# Side-chain changes in a minibinder against a resolvase domain

The starting design is a 78-residue minibinder whose four helices sit mainly against the end of the target chain, the N-terminal domain of a *Chitinophaga* resolvase. Every structure and binding outcome described here is computed rather than measured.

Target sequence: MKADLYIRARCDNRASQFIFERRQEDALINYCQFNKITIREKVFDNCSAGNFQRPGWSKYFDSIKSSSTKPALLLFTSWDRWSRNIPEMIEARSILRQMEITVMPIDTHDSFSEALKFYSHESEQRSNIDVLHFYMLFMNEMKL

Starting binder: SRREETFREILKLASPELAKIIQELDKAIVAIANDPSLSKEEKRAQKMAQLEAAIRQAGLTPDEEKRLMDLASWVLNN

The predicted pose of the binder on its target:
């Protein structure tokens, strides 16, 4: 089983950036080693989680759509390392799922419902399609 | 409960009009799921009908409705 790793830090200086990137990388490598997962690619970004207009992510996402070799997993430490933009997160997750790529955090307590709680404090309202999409994923997660 | 807390967070993202639709939808979905007189196939069909009704009330474009109809089908079959 192969995984790609996504590592994102937003830091004002190189020392802090290096520390936060290495902490994420080490956690992801240890997870993959413990679970006998082969690391295929590591992707790094130094930007906010506000949207997917990012150099590392944009290049990765474009390349994976046409790649002849694909991972089974896209891993990050927590959902907020990958995205805080709910519409973009759902769309990207759906596209990757169609390619049989599972997107998940290694922190088993950082569920989709916890990600929703985080984003509700940053936004007042979402579009109707996004909210209904969240409800359906909530149904699936709660086995309704 | 965790389910109720998560559901409340979803409602905070909705407009007042959509929140009413989703509250009625969730009531119906939970009632269907817990109905011992319904077979699995009957539950799935009734849940799909509820999801379709909510989708059609949400003021979406035809493309948006189609995307949510496909997701609803996937959720209920997986």
């Amino acid at each position: 089983m192969k995984a790609d790793l996504y590592i994102r830090a937003r830091c004002d200086n190189r020392a802090s950036q290096f520390i936060f990137e290495r902490r994420q990388e080490d956690a992801l490598i240890n997870y993959c080693q413990f679970n006998k997962i082969t690391i295929r690619e590591k992707v790094f970004d130094n930007c906010s989680a506000g949207n997917f207009q990012r150099p590392g992510w944009s290049k990765y996402f474009d390349s994976i759509k046409s790649s002849s070799t694909k991972p089974a997993l896209l891993l990050f430490t927590s959902w907020d390392r990958w995205s805080r933009n709910i519409p973009e997160m759902i769309e990207a997750r759906s596209i990757l799922r169609q390619m049989e790529i599972t997107v998940m955090p290694i922190d088993t307590h950082d569920s989709f419902s916890e990600a929703l709680k985080f984003y509700s404090h940053e936004s007042e309202q979402r579009s109707n399609i996004d909210v209904l999409h969240f409800y359906m994923l909530f149904m699936n997660e709660m086995k309704l | 409960s965790r389910r109720e807390e998560t559901f409340r967070e979803i409602l905070k993202l909705a407009s007042p009009e959509l929140a009413k639709i989703i509250q009625e939808l969730d009531k119906a979905i939970v009632a269907i799921a817990n109905d011992p007189s319904l077979s699995k196939e009957e539950k799935r069909a009734q849940k799909m009908a509820q999801l379709e009704a909510a989708i059609r009330q949400a003021g979406l474009t035809p493309d948006e409705e189609k995307r949510l109809m496909d997701l609803a089908s996937w959720v209920l079959n997986n």

On the binder's first helix, T6, F7 and I10 gather around target F138. The second helix covers target L132 and Y135, with binder D26 hydrogen-bonding to the tyrosine, while the third and fourth converge on target M136. Each variant is compared with the parent sequence, the best design up to that point.

## L68→M

This change in helix 4 is predicted to leave the stability of the complex about the same, and it is not kept. Methionine meets target I129, L132, H133 and M136 just as leucine does, suggesting that either hydrophobic chain can fill the site.

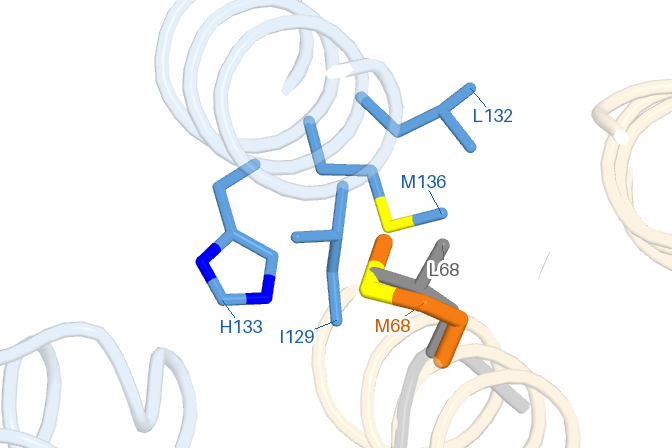
L68→M, with the old binder overlaid on the new pose, showing the old side chain in gray, the new in orange and target I129, L132, H133 and M136 in blue. Only one of the repeated predictions is pictured each time, with dashes for its possible hydrogen bonds; the discussion ignores those that don't recur across predictions.

## V75→A

Predicted stability hardly moves, so valine stays. Alanine gives up the packing against target M136 and N140 but makes a backbone hydrogen bond to N140. Its helix 4 neighbours W74 and L76 gain contact with target N140 and M139, respectively, which may compensate.

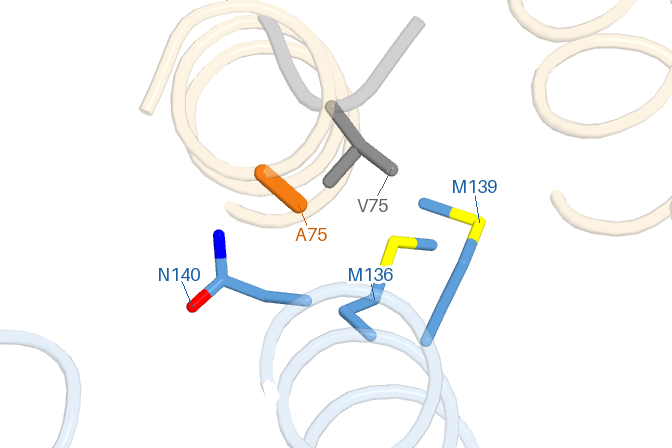
V75→A beside target M136, M139 and N140.

## W74→F

Phenylalanine is predicted neither to stabilize nor to destabilize the complex, and the parent sequence stands. Tryptophan in helix 4 only grazes target N140, whereas the smaller ring rests against S94 and Q98, polar residues that probably offer it little.

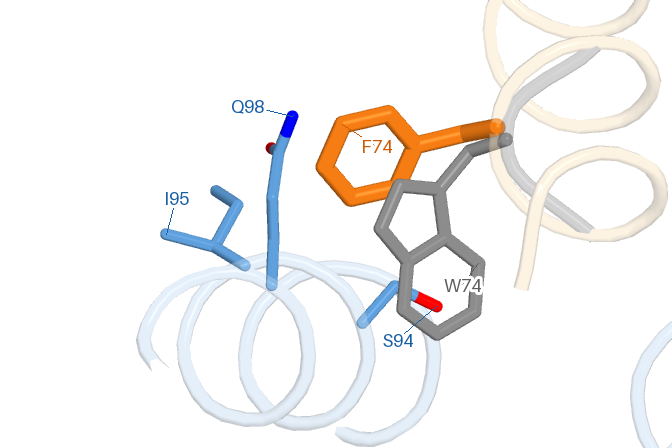
W74→F near target S94, I95 and Q98, with the old binder overlaid on the new pose.

## I22→W

This variant is predicted to destabilize the complex and is dropped. Isoleucine in helix 2 fits against target L132 and Y135, where an indole may be too bulky. The variant cannot be placed reliably, so crowding remains an inference.

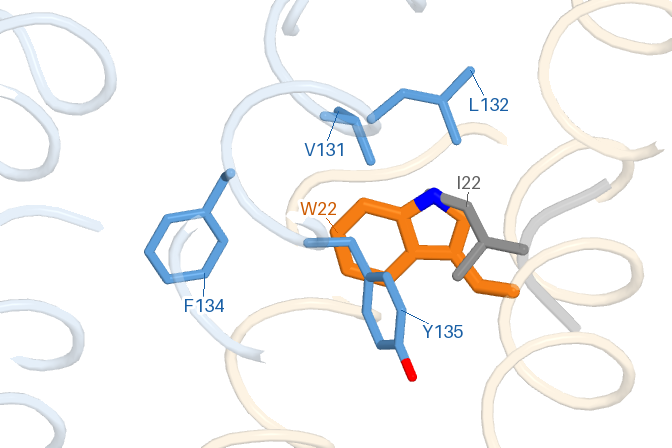
I22→W beside target V131, L132, F134 and Y135.

## I29→Q + W74→H

Together these changes are predicted to stabilize the complex, and both enter the parent sequence. In helix 2, glutamine only brushes target Y135, M139 and L144, whereas isoleucine rests against M139 and L144. Histidine reaches target E91, plausibly a good partner for a polar ring, and binder T6 gains target F112 and M142. Neither change can be credited alone.

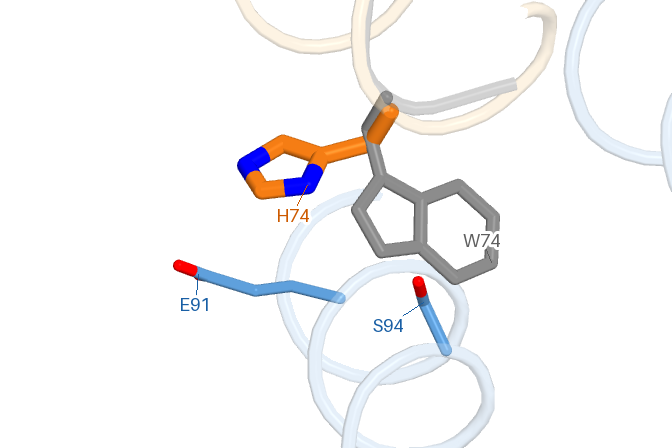
W74→H beside target E91 and S94.

## A58→R

Arginine is predicted to destabilize the complex greatly, and alanine is retained. This helix 3 position lies close enough for a backbone hydrogen bond to target N128, so a long, charged side chain may lack room. No dependable pose is available to confirm this.

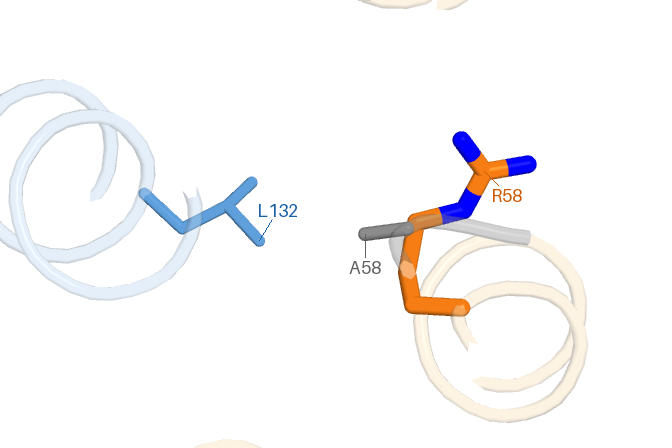
A58→R near target L132, with the variant overlaid on the earlier design's pose.

## F7→V + E64→W

The pair is predicted to destabilize the complex severely and is discarded. In the parent, F7 lies against target Y135 and F138, and E64 in helix 4 against I129. Valine may leave a gap among the aromatic rings, or tryptophan may crowd its site, but the variant's placement is uncertain and the effects cannot be separated.

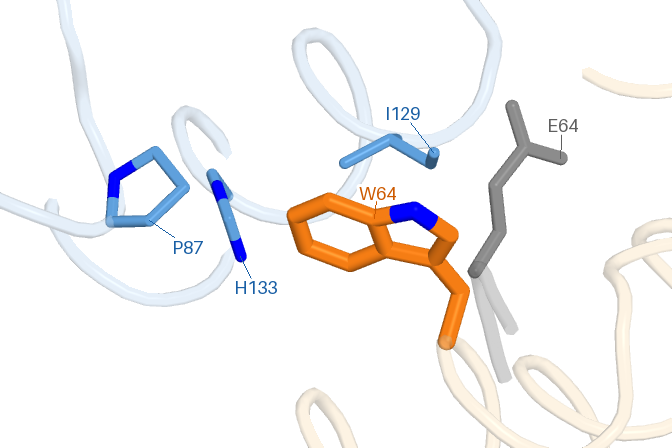
E64→W near target P87, I129 and H133.

## L25→I

Isoleucine is predicted to stabilize the complex and is carried forward. Both isomers touch target Y135 from helix 2, but branching nearer the backbone may adjust the surrounding fit. Binder L13, L18 and Q29 gain contacts with target V131, L132 and M139, respectively, while binder A14, L51 and I55 lose contacts. This exchange does not clearly explain the benefit.

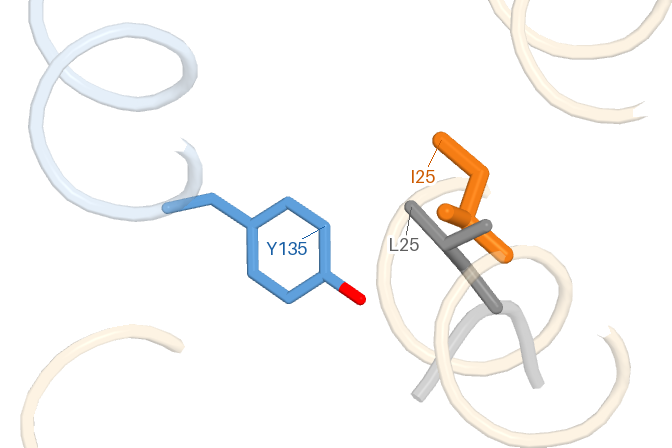
L25→I beside target Y135.

## L18→S + V30→F

A large destabilization is predicted, and neither helix 2 change is kept. The parent's L18 covers target N128, V131 and L132, while V30 meets L144. Serine could leave a hydrophobic patch uncovered and phenylalanine could be too large, although the variant yields no trustworthy arrangement in which to check either idea.

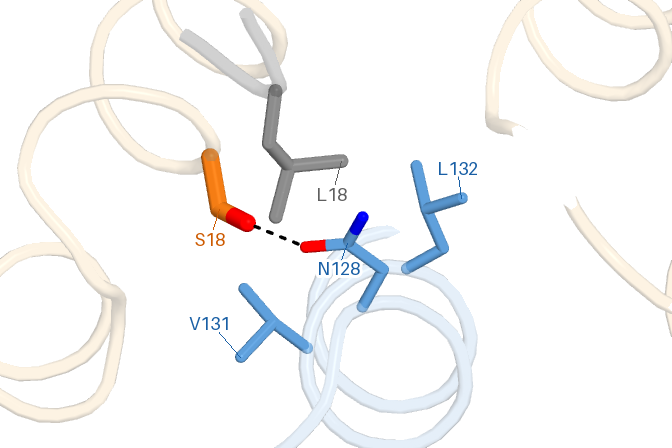
L18→S beside target N128, V131 and L132.

## R2→I

This change at the start of helix 1 is predicted to destabilize the complex, so arginine remains. Isoleucine preserves the contact with target M142 but cannot form arginine's salt bridge to D110, a likely reason for the decline. Binder T6 and I10 also lose target M142 and F112, respectively.

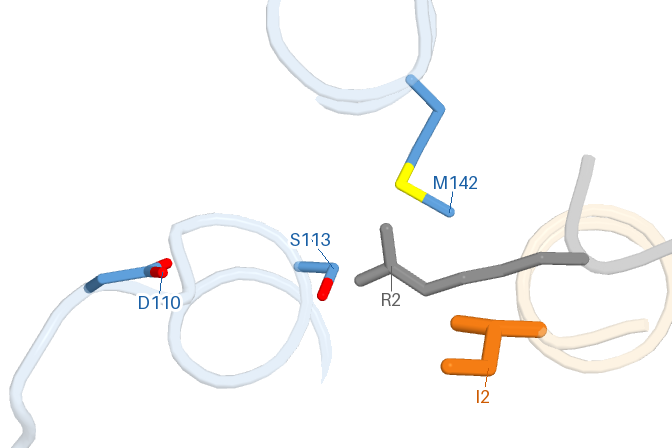
R2→I near target D110, S113 and M142.

## L13→Y + A33→L

These changes are predicted to destabilize the complex and are set aside. At position 13 in helix 1, tyrosine trades leucine's hydrophobic partners, target V131 and F134, for S120 and R126, hydrogen-bonding to the serine. L33 in helix 2 stays marginal, like alanine, skimming target K143 and L144. The new bond may not repay the lost burial, but neither change is tested alone.

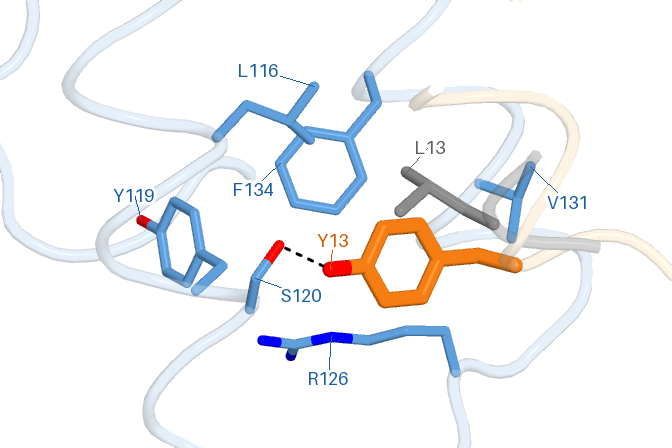
L13→Y among target S120, R126, V131 and F134.

## T6→Y

Tyrosine is predicted to stabilize the complex greatly and joins the parent sequence. It keeps threonine's contacts with target F112, F138 and M142 and extends to D110, forming a hydrogen bond. The site appears to suit both parts of the side chain, offering a hydrophobic bed for the ring and a carboxylate for the hydroxyl.

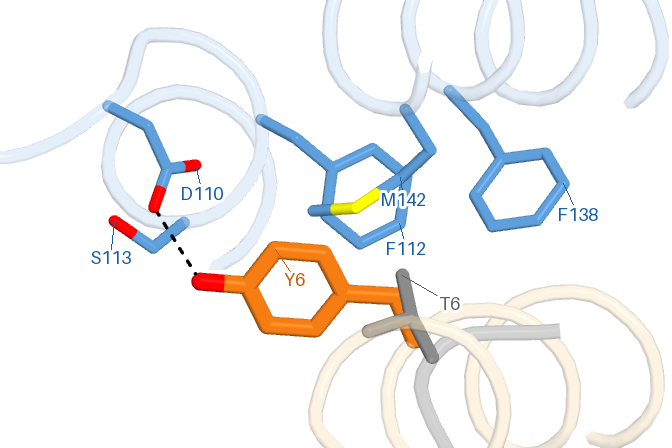
T6→Y among target D110, F112, F138 and M142.

## E9→I + K47→Q

This combination is predicted to destabilize the complex strongly and is not adopted. Position 9 in helix 1 touches target L116 either way, and position 47 in helix 3 has no persistent partner before or after, so the local contacts give no explanation. Binder Y6 does lose its hydrogen bond and packing with target D110, suggesting an indirect cost.

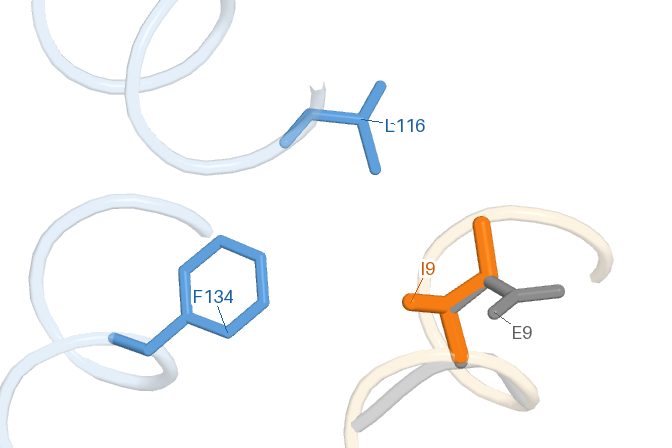
E9→I near target L116 and F134, with the old binder overlaid on the new pose.

## L18→V

Shortening this side chain is predicted to destabilize the complex, and leucine stays. Valine still touches target N128 but no longer reaches V131 or L132, and binder L13 also loses V131. The position appears to need reach as well as hydrophobicity.

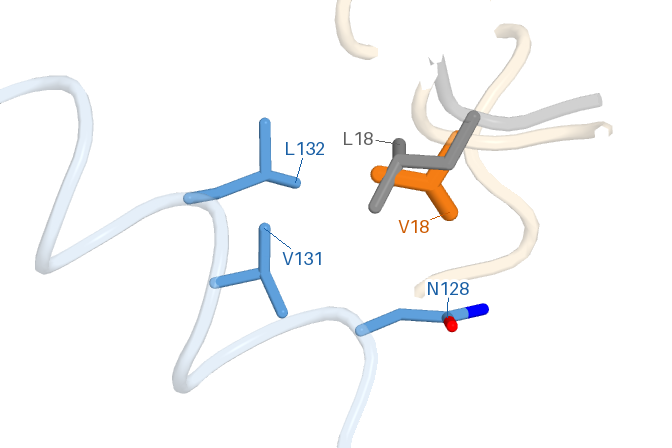
L18→V beside target N128, V131 and L132.

## H74→L

The complex is predicted to be about as stable as before, so histidine is retained. Leucine lies against the same target residues, E91 and S94, without the hydrogen bond to S94. That bond therefore seems dispensable.

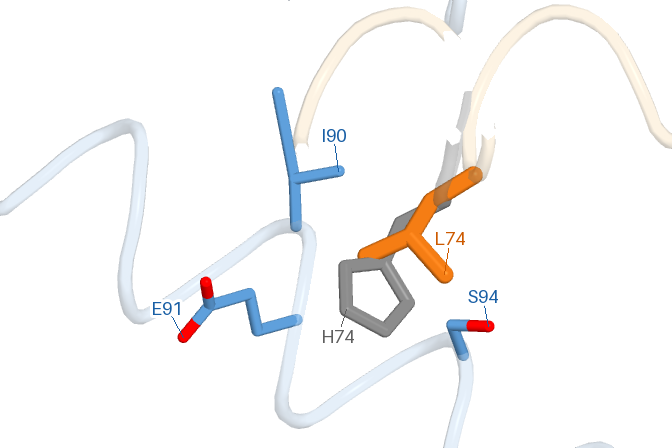
H74→L near target I90, E91 and S94.

## L68→N

Asparagine is predicted to destabilize the complex sharply, leaving the parent sequence in place. Leucine sits among target I129, L132 and M136, whereas the variant finds no well-defined position. Since methionine is tolerated in the starting design, the likely problem is a short, polar amide in a hydrophobic site.

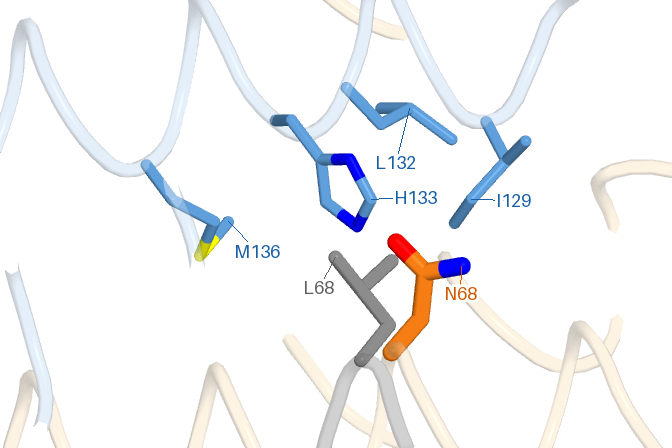
L68→N near target I129, L132, H133 and M136, with the variant overlaid on the earlier design's pose.

## The final design and the target's preferences

The best design carries T6→Y + L25→I + I29→Q + W74→H. Relative to the start, these changes are predicted to stabilize the complex greatly, and the interface is modelled with confidence.

Final binder: SRREEYFREILKLASPELAKIIQEIDKAQVAIANDPSLSKEEKRAQKMAQLEAAIRQAGLTPDEEKRLMDLASHVLNN

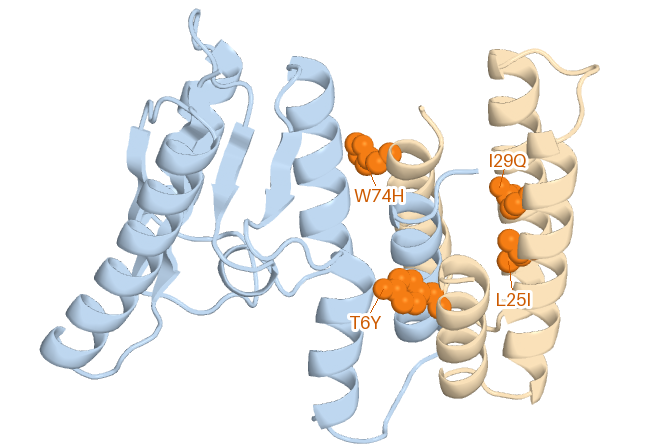
The final complex, with the target in pale blue, the binder in pale orange and the side chains that differ from the start as orange spheres.

The predictions favor a binder that covers the target's hydrophobic surface from I129 to M142 with closely fitted side chains. On the binder, that means leucine's reach at 18, leucine or methionine at 68, isoleucine over tryptophan at 22 and isoleucine over leucine at 25. Binder F7 and L13 also line this surface, though they are changed only in pairs. Near target D110, the predictions favor arginine at binder position 2 and especially tyrosine at 6, which combines aromatic packing with a hydrogen bond. Binder positions 74 and 75 are more permissive.

The predictions disfavor much larger side chains at binder positions 22 and 58, a shorter one at 18 and a small polar one at 68. They also caution against replacing binder E9 and K47 together, even though these residues appear peripheral.